Designing a minibinder for a Eurotiales thioesterase domain protein

The target is a thioesterase domain-containing protein from the fungal order Eurotiales. Its site combines two loop-rich stretches with a helical patch and a few strand residues. The binder is a 75-residue helical miniprotein. All structures and outcomes here are model-based predictions, untested by experiment.

Target sequence: MAEKDHPPSAPPPTSYMSEPTADPALLDPFRAIGWSNSLLNSPDYYPIRTWSRLPKPHTGEDGFFAGTLATSSTIPHCLTLRRRNLPPPPQEVPVWPSPTATPSSAPSPIPPDIIMMVDLATPGVSGHPSTAHGGVVATLLDEAMSLAVAMHAPASGDHPRGAIYTAQLDVRYKKPLRVPGLVVVRTKVVARVGRKYWVRAQAVQEESDENNGGGLGGHLEWAKKKTVVTDAMAFWIQTAPSL

Starting binder: EAIITLEEFKELFKEQAEKEEDEESKKEMLEILADPKDLEDFYKRFQEPLKEYVEEKGKISKEDILELIRRFRDM

In silico complex, binder last:
Amino acid sequence: MAEKDHPPSAPPPTSYMSEPTADPALLDPFRAIGWSNSLLNSPDYYPIRTWSRLPKPHTGEDGFFAGTLATSSTIPHCLTLRRRNLPPPPQEVPVWPSPTATPSSAPSPIPPDIIMMVDLATPGVSGHPSTAHGGVVATLLDEAMSLAVAMHAPASGDHPRGAIYTAQLDVRYKKPLRVPGLVVVRTKVVARVGRKYWVRAQAVQEESDENNGGGLGGHLEWAKKKTVVTDAMAFWIQTAPSL
Amino acid sequence: EAIITLEEFKELFKEQAEKEEDEESKKEMLEILADPKDLEDFYKRFQEPLKEYVEEKGKISKEDILELIRRFRDM
């Protein structure tokens, strides 16, 4: 409808991106899954509310993530872990991955800025049977990237800061992302120069018990194998603030 | 090619386990140390992250390896 009634989104308030949450409705579904429960116990991360999953009916902002992709048949639960000690991003622009390079199957050893935990249901996110649609995977990577950028581009106090948006998203699919089940999206702003952000993300799933090396530490959750099924590099821009 | 041997990894893993402040993490690390097969399997899985760290940072110190061991639960 009219453009003037739908201005670009402002970044989330600083307090929203930094204050811990103890809401049992957000935490309990992930405490019930061994892997996500282990992540919730990490000393380096803490749970925050997921801004994209906050319904904003006044403006319609995030209707896709907070509405369409927040149903019992799509994504009934989502929770973001924020890095407790978040360093500023480097100012050196990264080298983009070569189109012919094979992405690593192991999660990056570099600590992410956030870990977004996503409980995927069926059939609302399926492409092939028991497999997330490739577009949904790209969507989740983009969602997690927006949260990581927001942590480094907080809104100013009395004035809205400029909106953030994806300028380029380069997605590399390695393995089918299984549904239903947990996916963990690890995301880091790898460089910032002014209003320009370079962001990497990895969608990670835990291997089935059958594939976990015949029971290595079967009760030791973090020792179970985690595999990157898809990764992405993106270029994001923050516009000038509106006054 | 391995950046550290299994014996070097065992000593570093033990050192990190003794320093671990999180009680659940420490308990899990000590369980891995107590079973040589579990330790060897963990050592094998640790190799790819080590290689990626060196590729990204250009070098790796003892303190970096200890930190990677500590953070493995988050990977």
């Amino acid at each position: 409808m009219a453009e003037k009634d739908h201005p670009p989104s402002a970044p989330p308030p600083t307090s929203y991106m930094s204050e811990p949450t103890a809401d049992p409705a957000l935490l309990d579904p992930f405490r019930a899954i061994g892997w996500s429960n282990s992540l919730l116990n990490s000393p380096d991360y803490y749970p925050i509310r997921t801004w994209s999953r906050l319904p904003k009916p006044h403006t319609g902002e995030d209707g896709f993530f907070a509405g369409t992709l927040a149903t019992s048949s799509t994504i009934p639960h989502c929770l973001t872990l924020r890095r407790r000690n978040l360093p500023p991003p480097p100012q050196e622009v990264p080298v983009w991955p070569s189109p012919t390079a094979t992405p690593s199957s192991a999660p990056s050893p570099i600590p992410p800025d956030i870990i977004m935990m996503v409980d995927l249901a069926t059939p609302g996110v399926s492409g092939h049977p028991s497999t997330a649609h490739g577009g949904v995977v790209a969507t989740l990577l983009d969602e997690a990237m927006s949260l990581a950028v927001a942590m480094h581009a907080p809104a100013s106090g009395d004035h809205p800061r400029g909106a953030i948006y994806t300028a380029q998203l380069d997605v590399r699919y390695k393995k089918p992302l299984r549904v239903p089940g947990l996916v963990v999206v690890r995301t880091k702003v790898v460089a910032r120069v002014g209003r320009k952000y370079w962001v990497r993300a990895q969608a990670v799933q835990e291997e089935s018990d059958e594939n976990n090396g015949g029971g290595l530490g079967g009760h030791l959750e973090w020792a179970k194998k985690k595999t990157v099924v898809t990764d992405a590099m993106a270029f994001w821009i923050q516009t000038a603030p509106s006054l | 090619e391995a950046i550290i041997t299994l014996e070097e990894f065992k000593e570093l893993f033990k050192e990190q386990a003794e320093k671990e402040e999180d009680e659940e993490s420490k308990k899990e690390m000590l369980e891995i140390l107590a079973d040589p097969k579990d330790l060897e399997d963990f050592y094998k899985r640790f190799q790819e992250p080590l290689k990626e760290y060196v590729e990204e940072k250009g070098k790796i110190s003892k303190e970096d390896i200890l930190e990677l061991i500590r953070r493995f639960r988050d990977m």

Each candidate is made from the incumbent, the best design so far, and compared with it. Residues belong to the binder unless marked as the target's.

1. True or false: F72V would boost predicted affinity for the target. Prediction: false; affinity goes down. Both side chains pack against target W222 from helix 4, but the smaller valine probably covers less of its ring. F13 gains contact with that tryptophan, while R45 loses its hydrogen bond to the target K224 backbone.

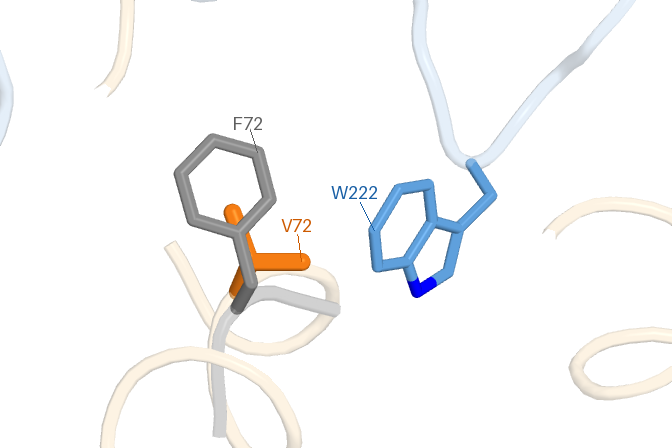
F72V beside target W222, with the old side chain gray, the new one orange and target residues blue. Only one of the repeated predictions is pictured each time, with dashes for its possible hydrogen bonds; the text counts only contacts that most of the models share.

2. Does I32Q+R45K weaken binding? Prediction: yes, it does, and the pose changes. In helix 2, I32 packs against target L220 and W222; in helix 3, R45 hydrogen-bonds to the backbone of target A223 and K224. Neither replacement keeps a steady contact. Glutamine's polarity or lysine's more limited hydrogen bonding could be responsible.

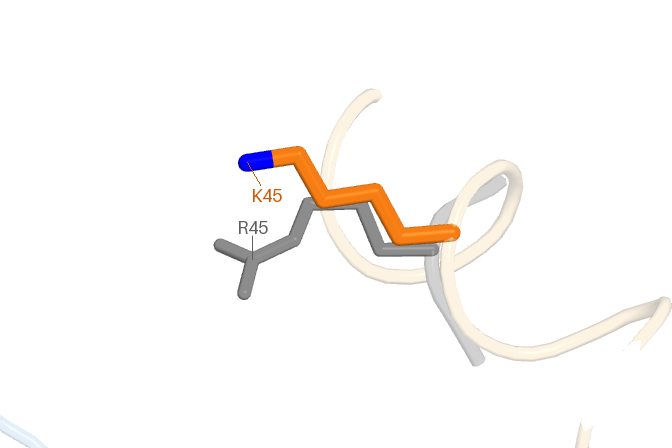
R45K, with the old binder laid onto the new pose and no target residue close enough to draw.

3. In the model, does E56Y tighten or loosen the complex? Prediction: it tightens the complex. This helix 3 position touches target I110 before and after. An aromatic ring probably suits that hydrophobic neighbor better than a carboxylate does. This candidate becomes the incumbent.

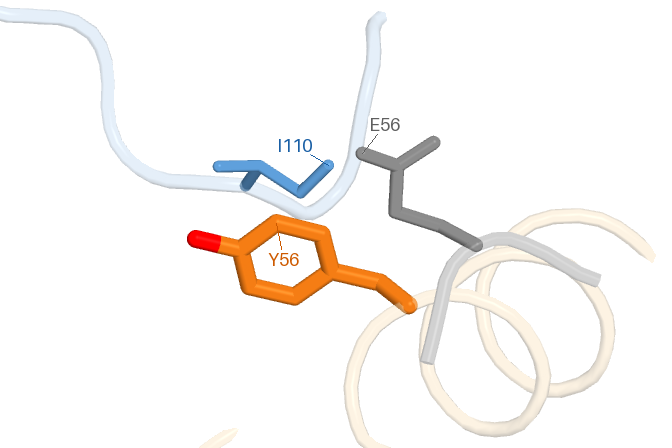
E56Y beside target I110.

4. What happens to binding with E31A+R45E? Prediction: it gets weaker. Alanine removes the hydrogen bond from helix 2 to target H219. Glutamate at 45 still touches target K225, but cannot donate arginine's hydrogen bonds to the target backbone. Either loss could matter.

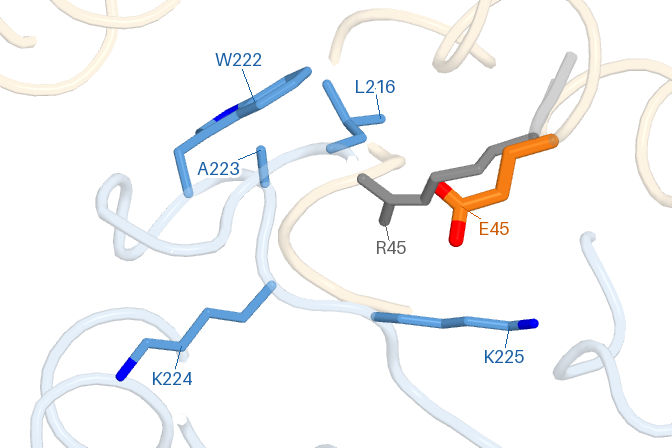
R45E among target L216, W222, A223, K224 and K225.

5. True or false: E31D+E48Q+R71I+M75P would raise predicted affinity. Prediction: false; it falls sharply, and no reliable pose emerges. In the incumbent, E31 hydrogen-bonds to target H219, E48 in helix 3 to target S104, and R71 in helix 4 to the target P109 backbone. Terminal M75 rests against target P107 and P109. Isoleucine cannot supply R71's side-chain bond, but the cause cannot be isolated.

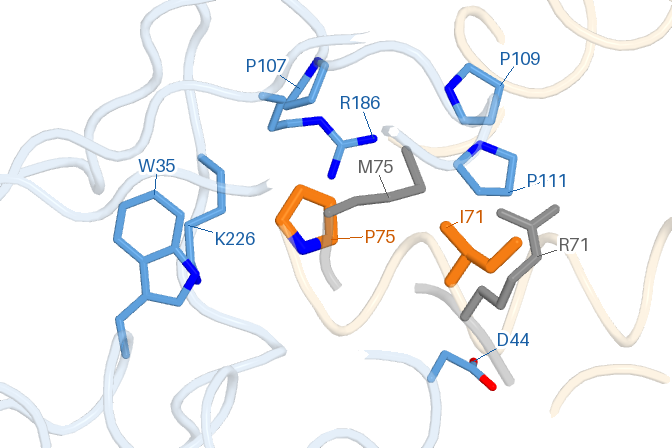
M75P+R71I near target P107, P109, P111 and R186.

6. Does E28Q+L68K weaken binding? Prediction: yes, greatly, leaving no dependable pose. The incumbent sets E28 in helix 2 against target L220, and L68 in helix 4 against target P109. Putting a charge on a hydrophobic contact is a plausible cause, though E28Q may contribute.

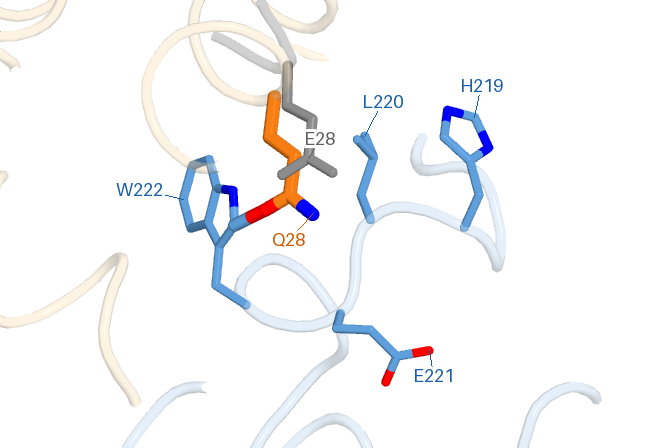
E28Q near target H219, L220, E221 and W222.

7. Does F13I+R45A+E48Q+L68F tighten or loosen the modelled complex? Prediction: it loosens it severely, with no trustworthy placement. F13 in helix 1 normally meets target W222, and L68 meets target P109. Reshaping both, while removing R45's bonds to the target backbone and altering the partner of target S104, may disturb too much at once.

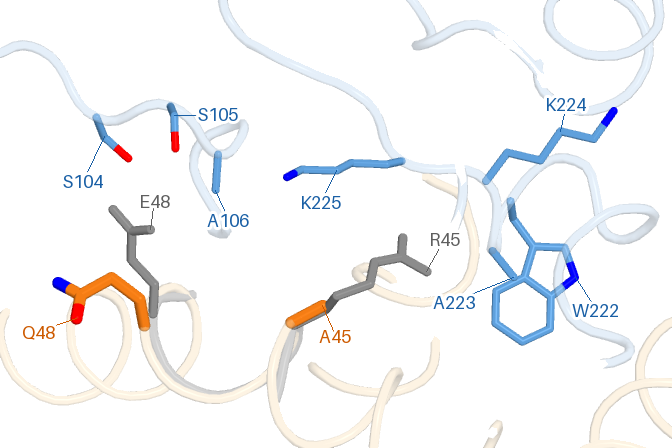
R45A+E48Q laid onto the earlier pose, near target S104, A106, A223, K224 and K225.

8. What happens to binding with R73Q+M75A? Prediction: it weakens. In helix 4, glutamine keeps arginine's contact with target W222. Alanine gives up methionine's packing against target P107 and P109, although its backbone bonds to target R186. New hydrogen bonds from E28 to the backbone of target E221 and W222 apparently do not compensate.

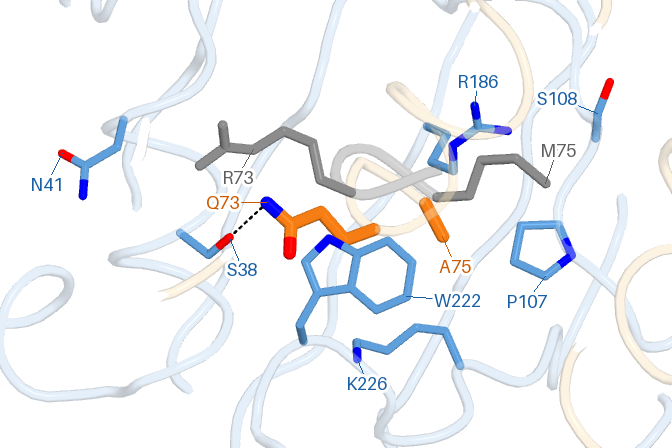
R73Q+M75A near target S38, P107, R186 and W222.

9. True or false: D38K+E52I would improve predicted affinity. Prediction: false; affinity stays about level. In helix 3, position 38 trades a hydrogen bond to the target L216 backbone for a glancing contact with target L220. Position 52 loses its bond to target S108 but stays against target P109. Those bonds seem dispensable, unless the changes offset each other. The incumbent stays.

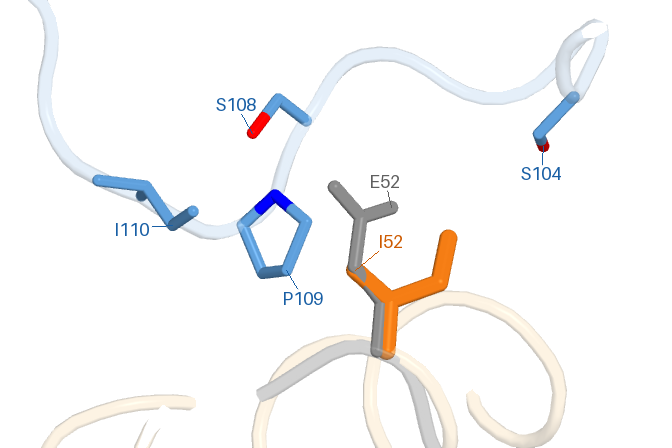
E52I near target S104, S108, P109 and I110.

10. Does D41E+K57Y weaken binding? Prediction: no, it strengthens it. Neither original helix 3 residue has a steady target contact. The longer glutamate reaches target L216, and tyrosine joins Y56 against target I110. Elsewhere, S25 and E28 gain hydrogen bonds to target W222 and E221, respectively. Added packing may help, but the credit cannot be divided. Both mutations carry forward.

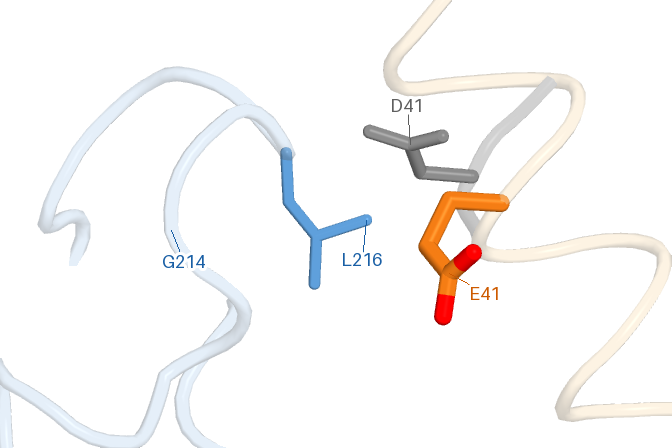
D41E near target G214 and L216.

11. Does S25D+D35N+D38L+F42I tighten or loosen the modelled complex? Prediction: it tightens it. In helix 2, position 25 switches from hydrogen bonding to packing against target W222, which helix 3 position 42 still touches as isoleucine. Loop residue N35 now grazes target L216, and L38 brushes target L220 and A223 besides L216 and G217. E31 regains its bond to target H219, while E41 loses target L216. Leucine may suit this largely nonpolar patch, but no mutation is tested alone. All four enter the incumbent.

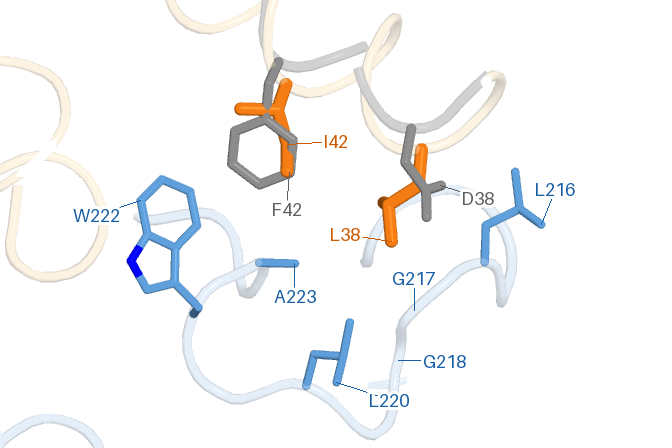
D38L+F42I near target L216, G217, L220, W222 and A223.

12. What happens to binding with E52W+D74N? Prediction: it is roughly unchanged. Tryptophan keeps the packing against target S108 and P109, but loses glutamate's hydrogen bond to the serine and salt bridge to target R200. Its larger surface may make up the difference. In helix 4, asparagine preserves aspartate's contacts with target W35, S38 and L39. Neither mutation is kept.

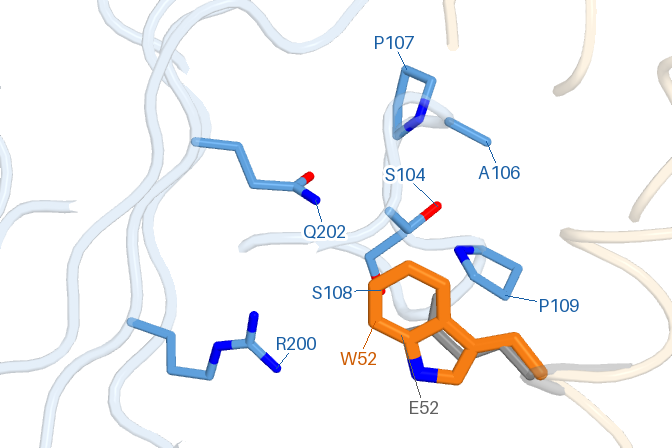
E52W near target S108, P109 and R200.

13. True or false: D25F+E28W+R45F+Y57D would boost predicted affinity. Prediction: false; it drops steeply, and the model finds no convincing pose. Bulky rings replace D25 beside target W222 and the side chains of E28 and R45, which bond to the target backbone across E221 to A223. Aspartate replaces the ring against target I110. Crowding, lost bonds and misplaced charge are all possible causes.

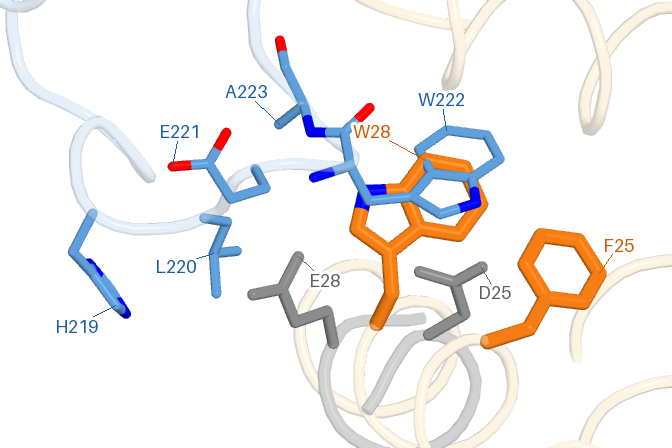
E28W+D25F laid onto the earlier pose, near target L220, E221 and W222.

14. Does Y56M weaken binding? Prediction: yes, it does. Methionine still touches target I110, but elsewhere D25, K37 and P49 lose packing contacts, while R71 and M75 gain some. Tyrosine outperforms both glutamate and methionine here, suggesting that its broad, rigid ring matters beyond simple hydrophobicity.

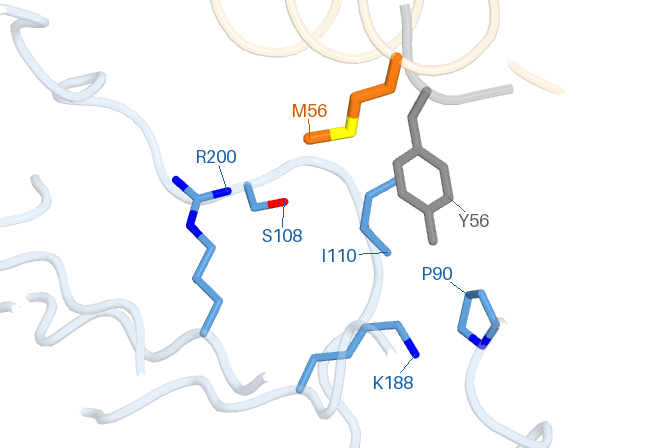
Y56M near target P90, I110, K188 and R200.

15. Does E31A+K37Y+R45W+R73F tighten or loosen the modelled complex? Prediction: it loosens it greatly. A31 loses target H219 and L220, and Y37 in helix 3 loses target L216. W45 leaves target A223 and K225 for target A106 and P107. F73 retains target W222 but loses the bonds to target S38 and K226. The new rings apparently cannot replace this polar network.

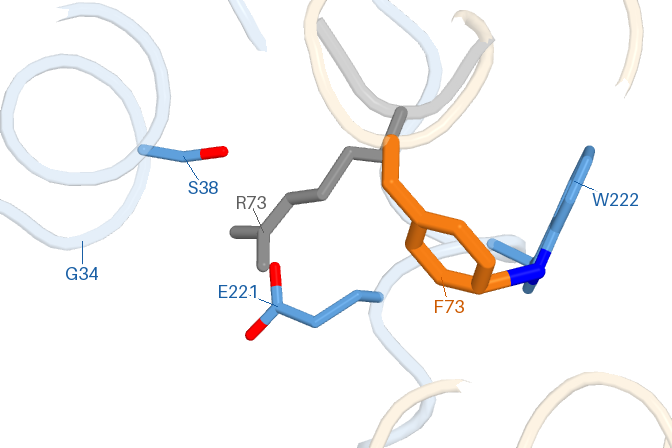
R73F near target G34, S38, E221 and W222.

16. What happens to binding with R73A+M75S? Prediction: it gets weaker. Alanine still touches target W222 but loses target S38, E221 and K226. Serine trades target P109 for P107 and bonds through its backbone to target W35, while D74 loses its bond to that residue. Shortening both side chains probably leaves the binder's end less well seated.

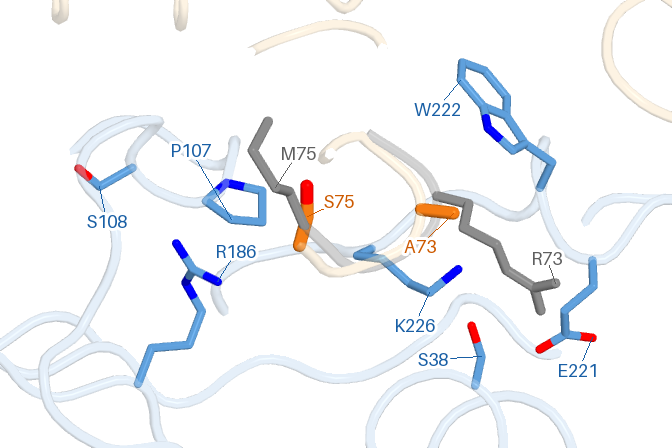
R73A+M75S near target S38, P107, E221, W222 and K226.

The best design is candidate 11, carrying S25D+D35N+D38L+D41E+F42I+E56Y+K57Y. It is predicted to bind far better than the starting binder, with a confidently modelled interface.

Final binder: EAIITLEEFKELFKEQAEKEEDEEDKKEMLEILANPKLLEEIYKRFQEPLKEYVEYYGKISKEDILELIRRFRDM

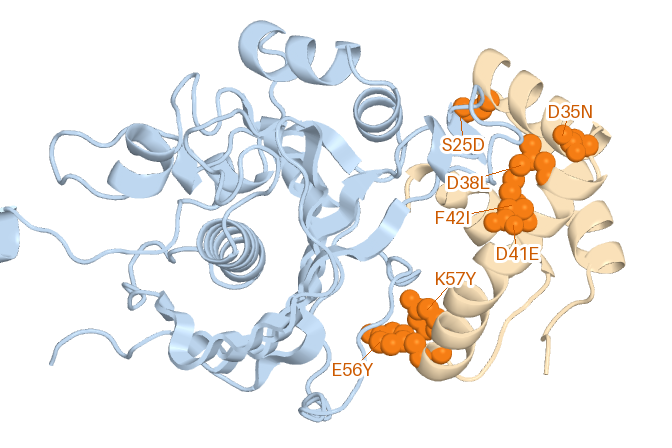
The final complex, with the target pale blue, the binder pale orange and side chains that differ from the start as orange spheres.

The predictions favor a binder that surrounds target W222 with hydrophobic side chains: F13, M29, I32, I42 and F72. A large residue is preferred at 72, whereas 42 accepts isoleucine. At the other main patch, they favor Y56 and Y57 against target I110, with P49, Y53, L68 and M75 against target P109. The preferences at 56 and 72 are best supported, since those were tested alone.

Around this packing, the predictions favor keeping the hydrogen bonders: E28 and R45 to the target backbone at E221 to A223, E31 to target H219, E48 to target S104, R71 to the target P109 backbone, and R73 to target S38. Every candidate replacing one of these fares worse, though always with other mutations present. Positions 38, 52 and 74 appear more tolerant. The changes to avoid are shrinking F72, removing the ring at 56 and, more tentatively, putting charge at 57 or 68 or exchanging those hydrogen bonders for bulky aromatics.